User: Which surface of the target does this binder cover?

Advisor: The target is a 2Fe-2S iron-sulfur cluster-binding protein from Pectobacterium, and the binder covers a patch of its strands and neighbouring helices, where hydrophobic side chains lie among charged ones. Nothing here is measured in a lab: the structures, and the effect assigned to each edit, come from computation.

User: The target's sequence is MKMAVYKVKDVATRTEIEVPDDVYILDAFEEAGVDLPYSCRAGACSSCVALRISGQVDQSDASFLDDIQKKYFVLLCSAYPQSDCVIKSGVEELLTEVDFDKLENGWELISGFENESS

The starting design, an 84-residue minibinder, is SRYLKEAAREIMRRASEEYGVPAKKAEEIEDIVLEIMDVPGYNLILIALFIRTEFSKKEFKGFIRAVRQSGDKNFIHAVDAVEN

Backbone model:
Amino acid sequence: MKMAVYKVKDVATRTEIEVPDDVYILDAFEEAGVDLPYSCRAGACSSCVALRISGQVDQSDASFLDDIQKKYFVLLCSAYPQSDCVIKSGVEELLTEVDFDKLENGWELISGFENESS
Amino acid sequence: SRYLKEAAREIMRRASEEYGVPAKKAEEIEDIVLEIMDVPGYNLILIALFIRTEFSKKEFKGFIRAVRQSGDKNFIHAVDAVEN
């Protein structure tokens, strides 16, 4: 096996699908019959933005989000999964409402991720 | 994780009982939050942002009050980061 496949759950549509690590998340949802918001499909706008609730993605193809924004948001049209993920699609308005300085200051101080492997 | 899940349950219970979040909505959002917390690598700021997107402004203010009354430092830090 040279390709990984991850579970990506979107809480907005209550949909969970398997996405190969070389397929954009938006494309995978559309192939499964789930239409999510988009516009440019090139990572150059915010229409496909989702909240990245958990998991990791590769969105190096995305140009619209800066490094701080990428900690919290994912452009689904230009992101590959790197792990199982939970997202909430359709959050373009949130992207314009949050205070990223406050979010940046809080990022390293709060982690629900403990060393659970014992 | 078990400790934080118990804190989330108590916060949601208080949000609905004391601070005006409808009980059915609090239960629905609680269930989703607990499911998110089953996945390693979750972040309470991201969970608080999710909750913000699900609650009205009035409901989210009530949730913030429940968090602060709980005294849980982790949840307080998270809501402080997302409160405007």

If N43I+H77V goes into the binder, is the complex more or less stable?

Advisor: Less stable, by prediction. The binder's loop residue N43 rests against the target's W107, whereas isoleucine only grazes I53. In helix 5, valine keeps the histidine's contacts with target L109 and I110 and adds G106. The lost tryptophan contact may matter, but either edit could be responsible.

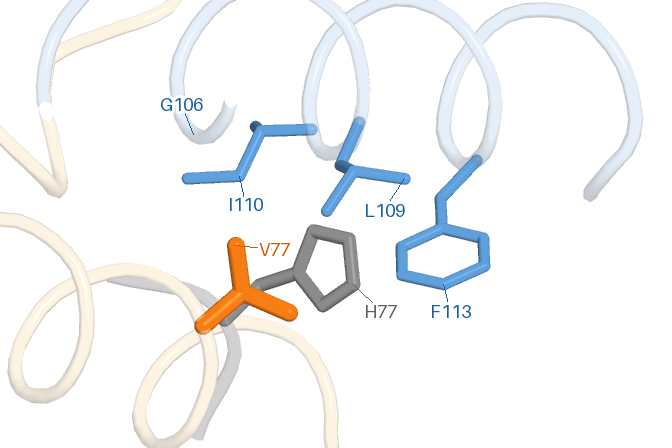
H77V near G106, L109 and I110, with the old side chain gray, the new one orange and target residues blue. Throughout, dashed lines are the polar contacts of just the one model drawn; the text goes by what most predictions agree on, which may be fewer bonds.

User: Does the N74L mutant hold the target more tightly?

Advisor: Seemingly not; its predicted grip stays similar. The helix 5 asparagine just brushes target I110, and leucine lies against F113 instead. That hydrophobic pairing brings no clear gain, so the starting design stays.

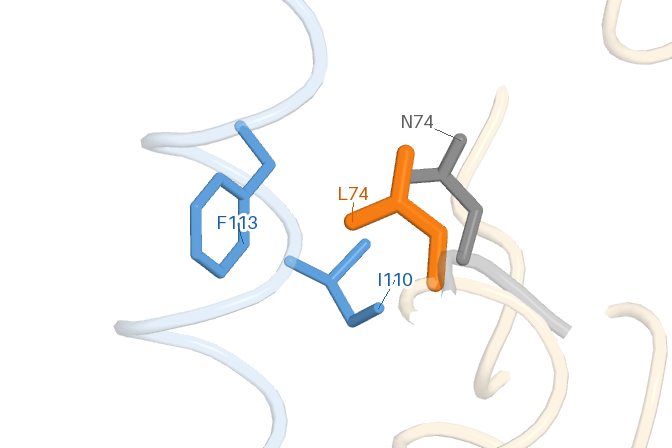
N74L beside the target's I110 and F113.

User: How does L44F+A78K stack up against the best design so far?

Advisor: Behind it in predicted binding. L44, in helix 3, touches target I110, but phenylalanine finds no lasting partner, and the helix 5 lysine barely reaches W107. The binder also shifts, losing contacts with target V11 and K102, perhaps because the larger side chains fit poorly.

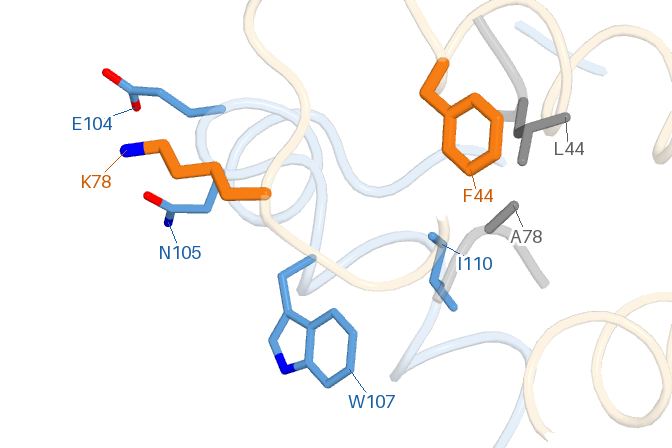
L44F+A78K near the target's W107 and I110.

User: Would G41L+L49A make the complex more or less stable?

Advisor: Much less stable in the model. Leucine at loop position 41 gains target L109 and S111. But L49, in helix 3, nestles among target L51, Y72 and L103, and alanine only skims L94. Emptying that hydrophobic site is a plausible cause, though replacing glycine may also strain the loop.

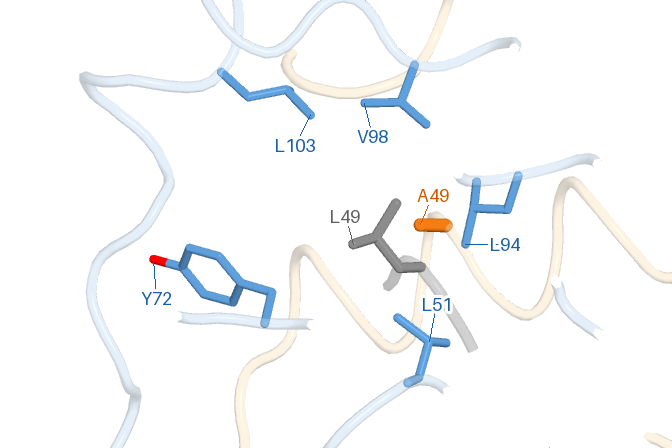
L49A among the target's L51, Y72, L94 and L103.

User: Does L46E+A78G tighten the hold?

Advisor: Seemingly not; the predicted grip loosens. L46, in helix 3, contacts target R52, I53, Y72 and W107. Glutamate forms a salt bridge with that arginine but gives up W107, and charge may suit such nonpolar surroundings badly. Glycine could also weaken helix 5, where the binder's H77 loses target I110.

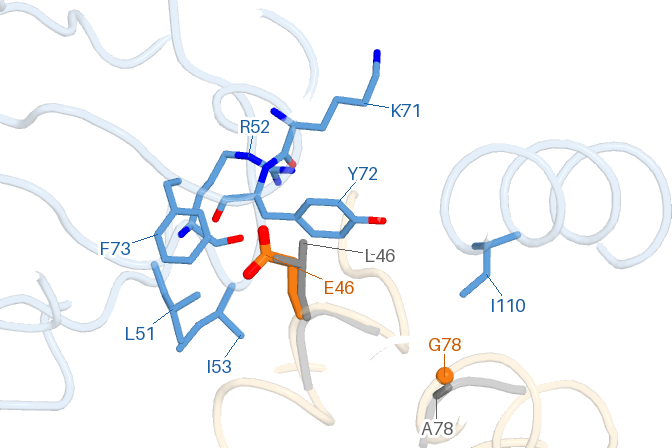
L46E+A78G with the target's R52, I53, Y72 and I110.

User: Where does L49M+E54D stand against the best design so far?

Advisor: Behind it, as computed. Methionine trades target Y72 for L94, while aspartate, also in helix 3, preserves the salt bridge to target K88. The binder's N84 loses its hydrogen bond to target E97. Even these conservative edits seem to disturb the fit.

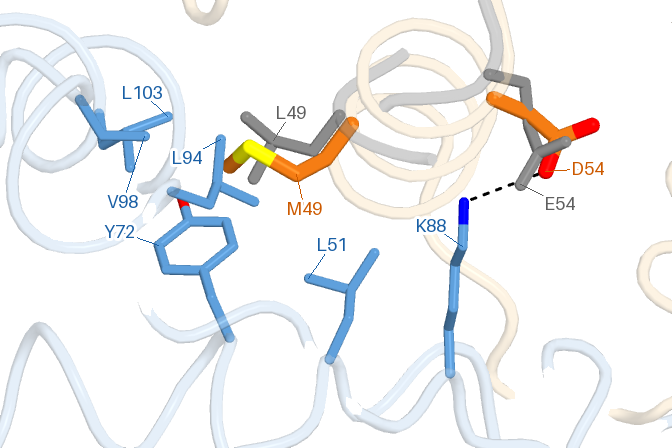
L49M+E54D near the target's L51, Y72, K88 and L94.

User: With I45M+L46Y, does stability rise or fall?

Advisor: It is predicted to fall. Methionine keeps the helix 3 isoleucine's contacts with target Y72, G106 and I110 and adds L103. Tyrosine retains most of the leucine's packing and hydrogen-bonds to target R52 and the K71 backbone. These richer contacts don't explain the decline.

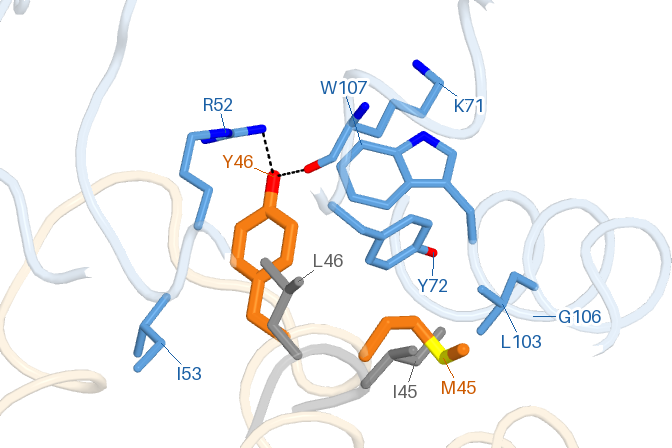
I45M+L46Y among the target's R52, K71, Y72 and L103.

User: Does E35D hold on more tightly?

Advisor: Seemingly yes, in the model, and it becomes the best design so far. The helix 2 glutamate forms a salt bridge with target K9, while the shorter aspartate has no steady partner in this mutant. The contacts leave the gain unexplained.

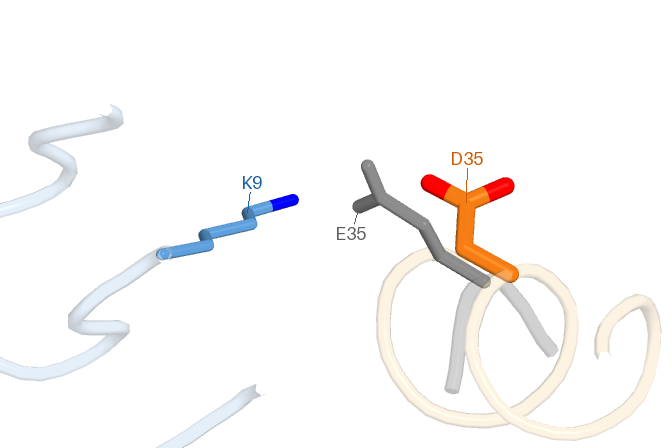
E35D beside the target's K9.

User: How does adding V39R compare with that design?

Advisor: It trails in predicted binding. The loop valine makes no consistent contact, and arginine reaches target V86. Its long chain can pack against a valine, but that evidently isn't enough here.

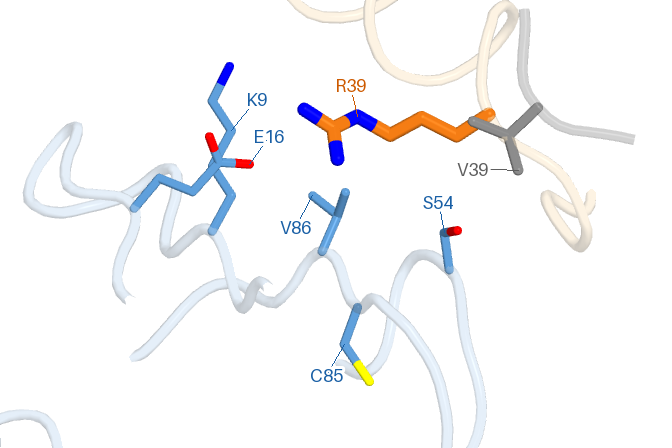
V39R near the target's S54, C85 and V86.

User: Would I36M+H77V leave the complex more or less stable?

Advisor: Far less stable, by prediction. Methionine in helix 2 still meets target I53, and valine still meets L109 and I110, so the contacts reveal little. Both mutants carrying H77V fare poorly, though neither isolates it.

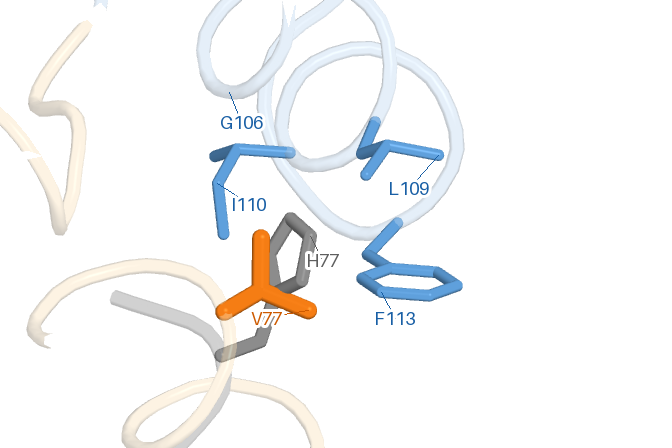
H77V against the target's L109 and I110.

User: Is the grip any tighter with E6K+V39R?

Advisor: Seemingly yes, as modelled, and both edits carry forward with E35D. R39 again lies against target V86, and position 6, in helix 1, has no steady target contact before or after. Since V39R alone does worse, E6K makes the difference in this pairing. It might act through overall charge or the binder's own fold, and its effect alone is unknown.

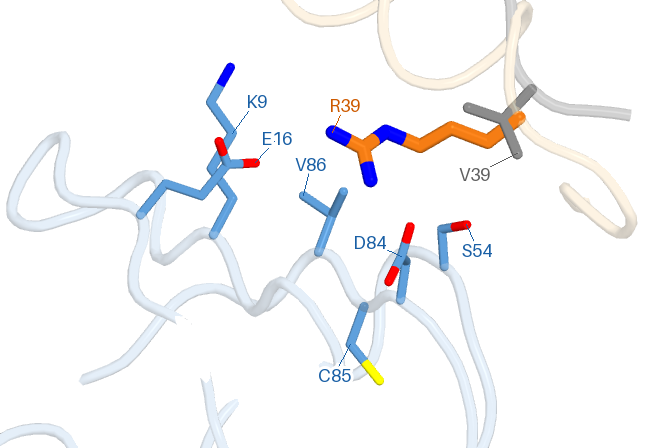
V39R with the target's D84, C85 and V86.

User: How does I45P+A48I measure up to that design?

Advisor: Far behind in predicted binding. I45 now touches target G106, W107 and I110, and proline keeps only I110. Position 48 stays off the target either way. The binder's L46 also loses target I53 and W107, so proline may be distorting the start of helix 3.

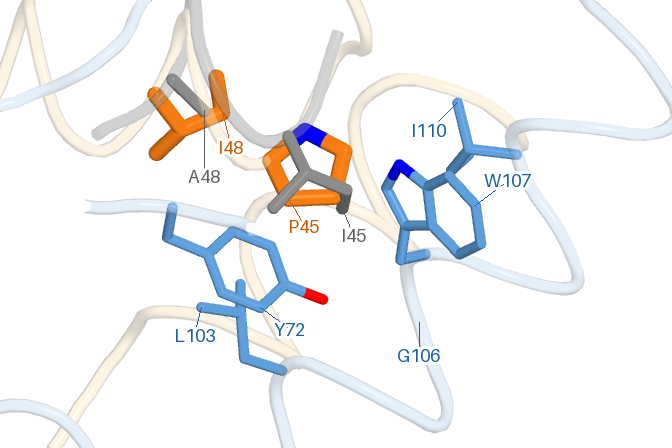
I45P+A48I near the target's G106, W107 and I110.

User: Is the complex more or less stable with L49M+R52K?

Advisor: Less stable in the prediction. Methionine adds target Y72, F73 and L94 to the leucine's L51 and L103. However, lysine loses the salt bridge from the binder's R52, in helix 3, to target E97, perhaps for want of arginine's reach. Either edit may contribute.

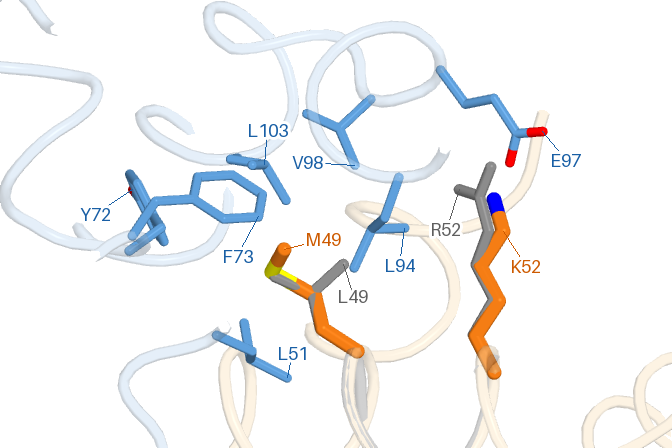
L49M+R52K with the target's L51, Y72, F73 and E97.

User: Does I36E+R39K cling more tightly?

Advisor: Seemingly not; the modelled hold weakens. Glutamate keeps target I53 and adds V86, lysine leaves V86, and both hydrogen-bond to S54. Meanwhile, binder I45 loses target W107 and binder L46 loses I53. The polar gains may not repay that lost packing.

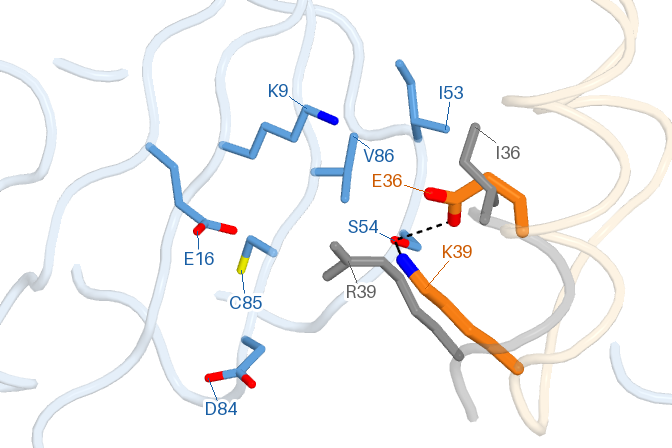
I36E+R39K near the target's I53, S54 and V86.

User: How does N43L+R52G rank against the best design so far?

Advisor: Far behind in predicted binding. The edits remove the side chains that meet target W107 and E97, and glycine may destabilize helix 3. The model cannot place this mutant reliably, so its new contacts are unknown.

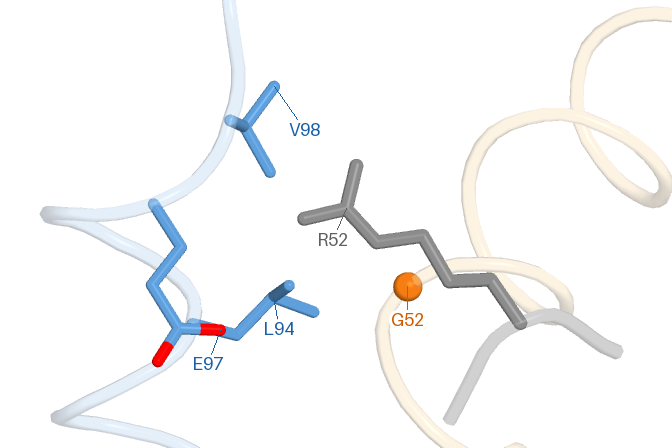
R52G near the target's L94, E97 and V98.

User: What does I36R do to the stability of the complex?

Advisor: It lowers predicted stability sharply. Arginine still touches target I53, hydrogen-bonds to its backbone and reaches S54. Yet binder R39 loses target V86, and both I45 and L46 lose target W107. Fitting a long, charged side chain here seems to disrupt packing elsewhere.

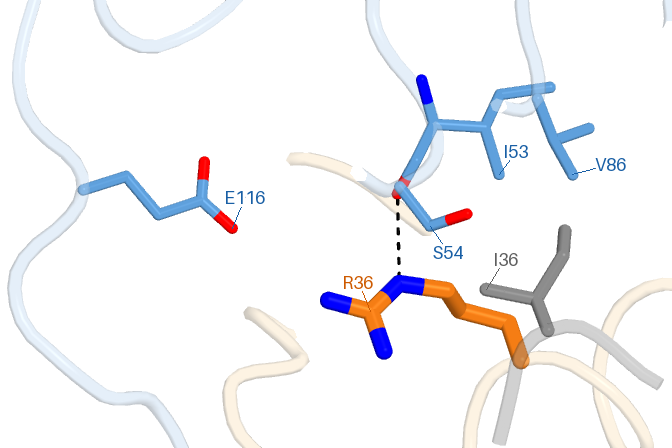
I36R beside the target's I53, S54 and V86.

User: Does N43D+E83R give a firmer hold?

Advisor: Seemingly not; the predicted grip loosens greatly. Aspartate loses target W107, while arginine, near the binder's end, retains the backbone hydrogen bond to target K102. Binder L46, N74 and H77 lose target W107, F113 and L109, respectively. A negative charge beside the tryptophan may be unwelcome, though the charge reversal at 83 could also matter.

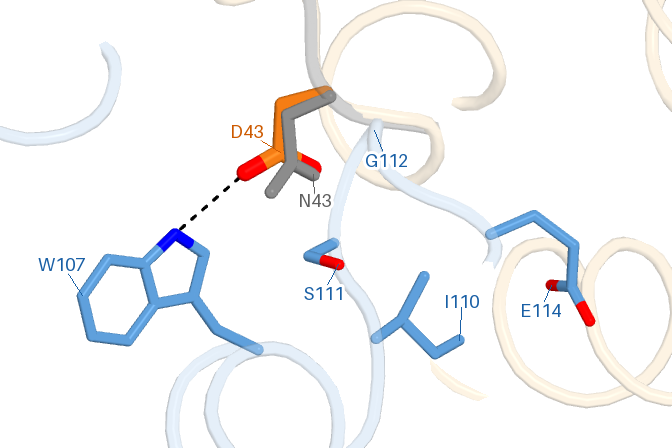
N43D near the target's W107, I110 and E114.

User: How does I36V+L46Q compare with the best design so far?

Advisor: It falls behind in computed binding. Valine keeps target I53 and adds V86. Glutamine hydrogen-bonds to the backbone of target R52 and K71 but loses W107, as does binder I45, and the salt bridge to target E97 goes too. Again, polar bonds seem a poor exchange for leucine's fit.

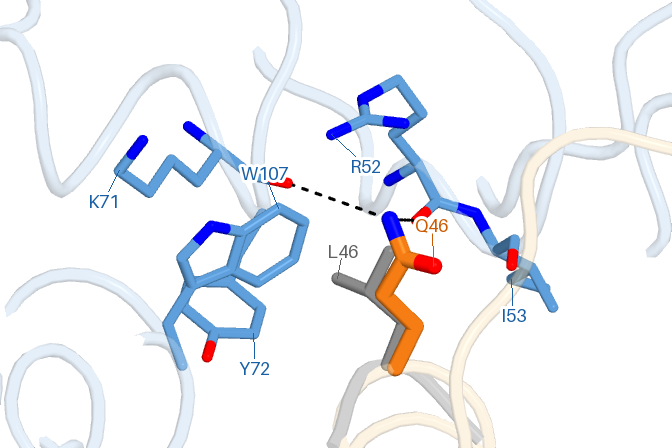
L46Q among the target's R52, K71, Y72 and W107.

User: Would L49V make the complex more or less stable?

Advisor: Less stable, by prediction. Valine still touches target L51 but no longer reaches L103. With alanine and methionine also appearing only in poorer mutants, this site seems to suit leucine's length and shape.

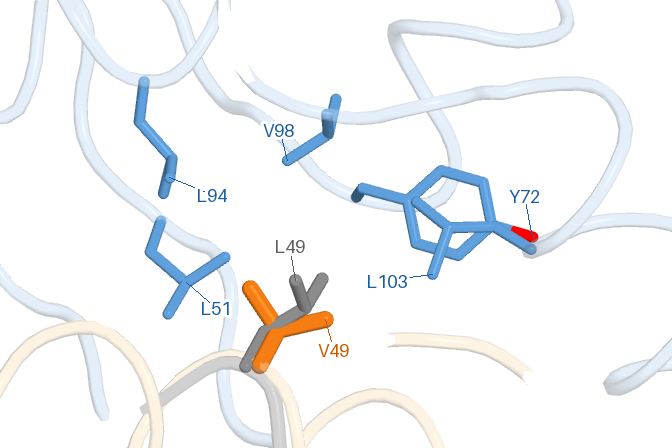
L49V near the target's L51 and L103.

User: Which design comes out best overall?

Advisor: The one carrying E6K+E35D+V39R, predicted to bind far better than the start: SRYLKKAAREIMRRASEEYGVPAKKAEEIEDIVLDIMDRPGYNLILIALFIRTEFSKKEFKGFIRAVRQSGDKNFIHAVDAVEN

Its interface is modelled with confidence, and here D35 does form a salt bridge with target K9.

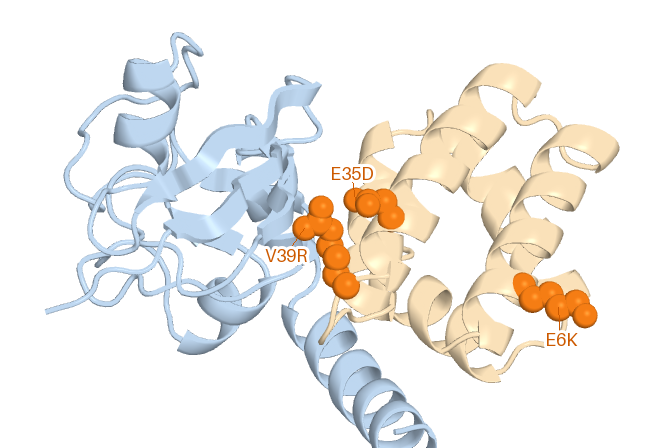
The final complex, with the target pale blue, the binder pale orange and the changed side chains as orange spheres.

User: So what does this target want from a binder?

Advisor: The predictions favor an aliphatic core on helix 3: I45 against target G106, W107 and I110, L46 against target R52, I53, Y72 and W107, and L49 against target L51 and L103. The binder's I36 and F50 add hydrophobic cover for target I53.

Around that core, they favor keeping the binder's D35, R52 and E54 opposite target K9, E97 and K88, neutral N43 on target W107, and H77 on target L109 and I110. R39 is favored only alongside K6.

They argue against shortening binder L49 or putting arginine at 36. Less certainly, since these edits come in pairs, they disfavor polar replacements at 46 and proline or glycine in helix 3. Extra contacts alone are no reason to expect tighter binding, especially when they come at the cost of packing on target W107.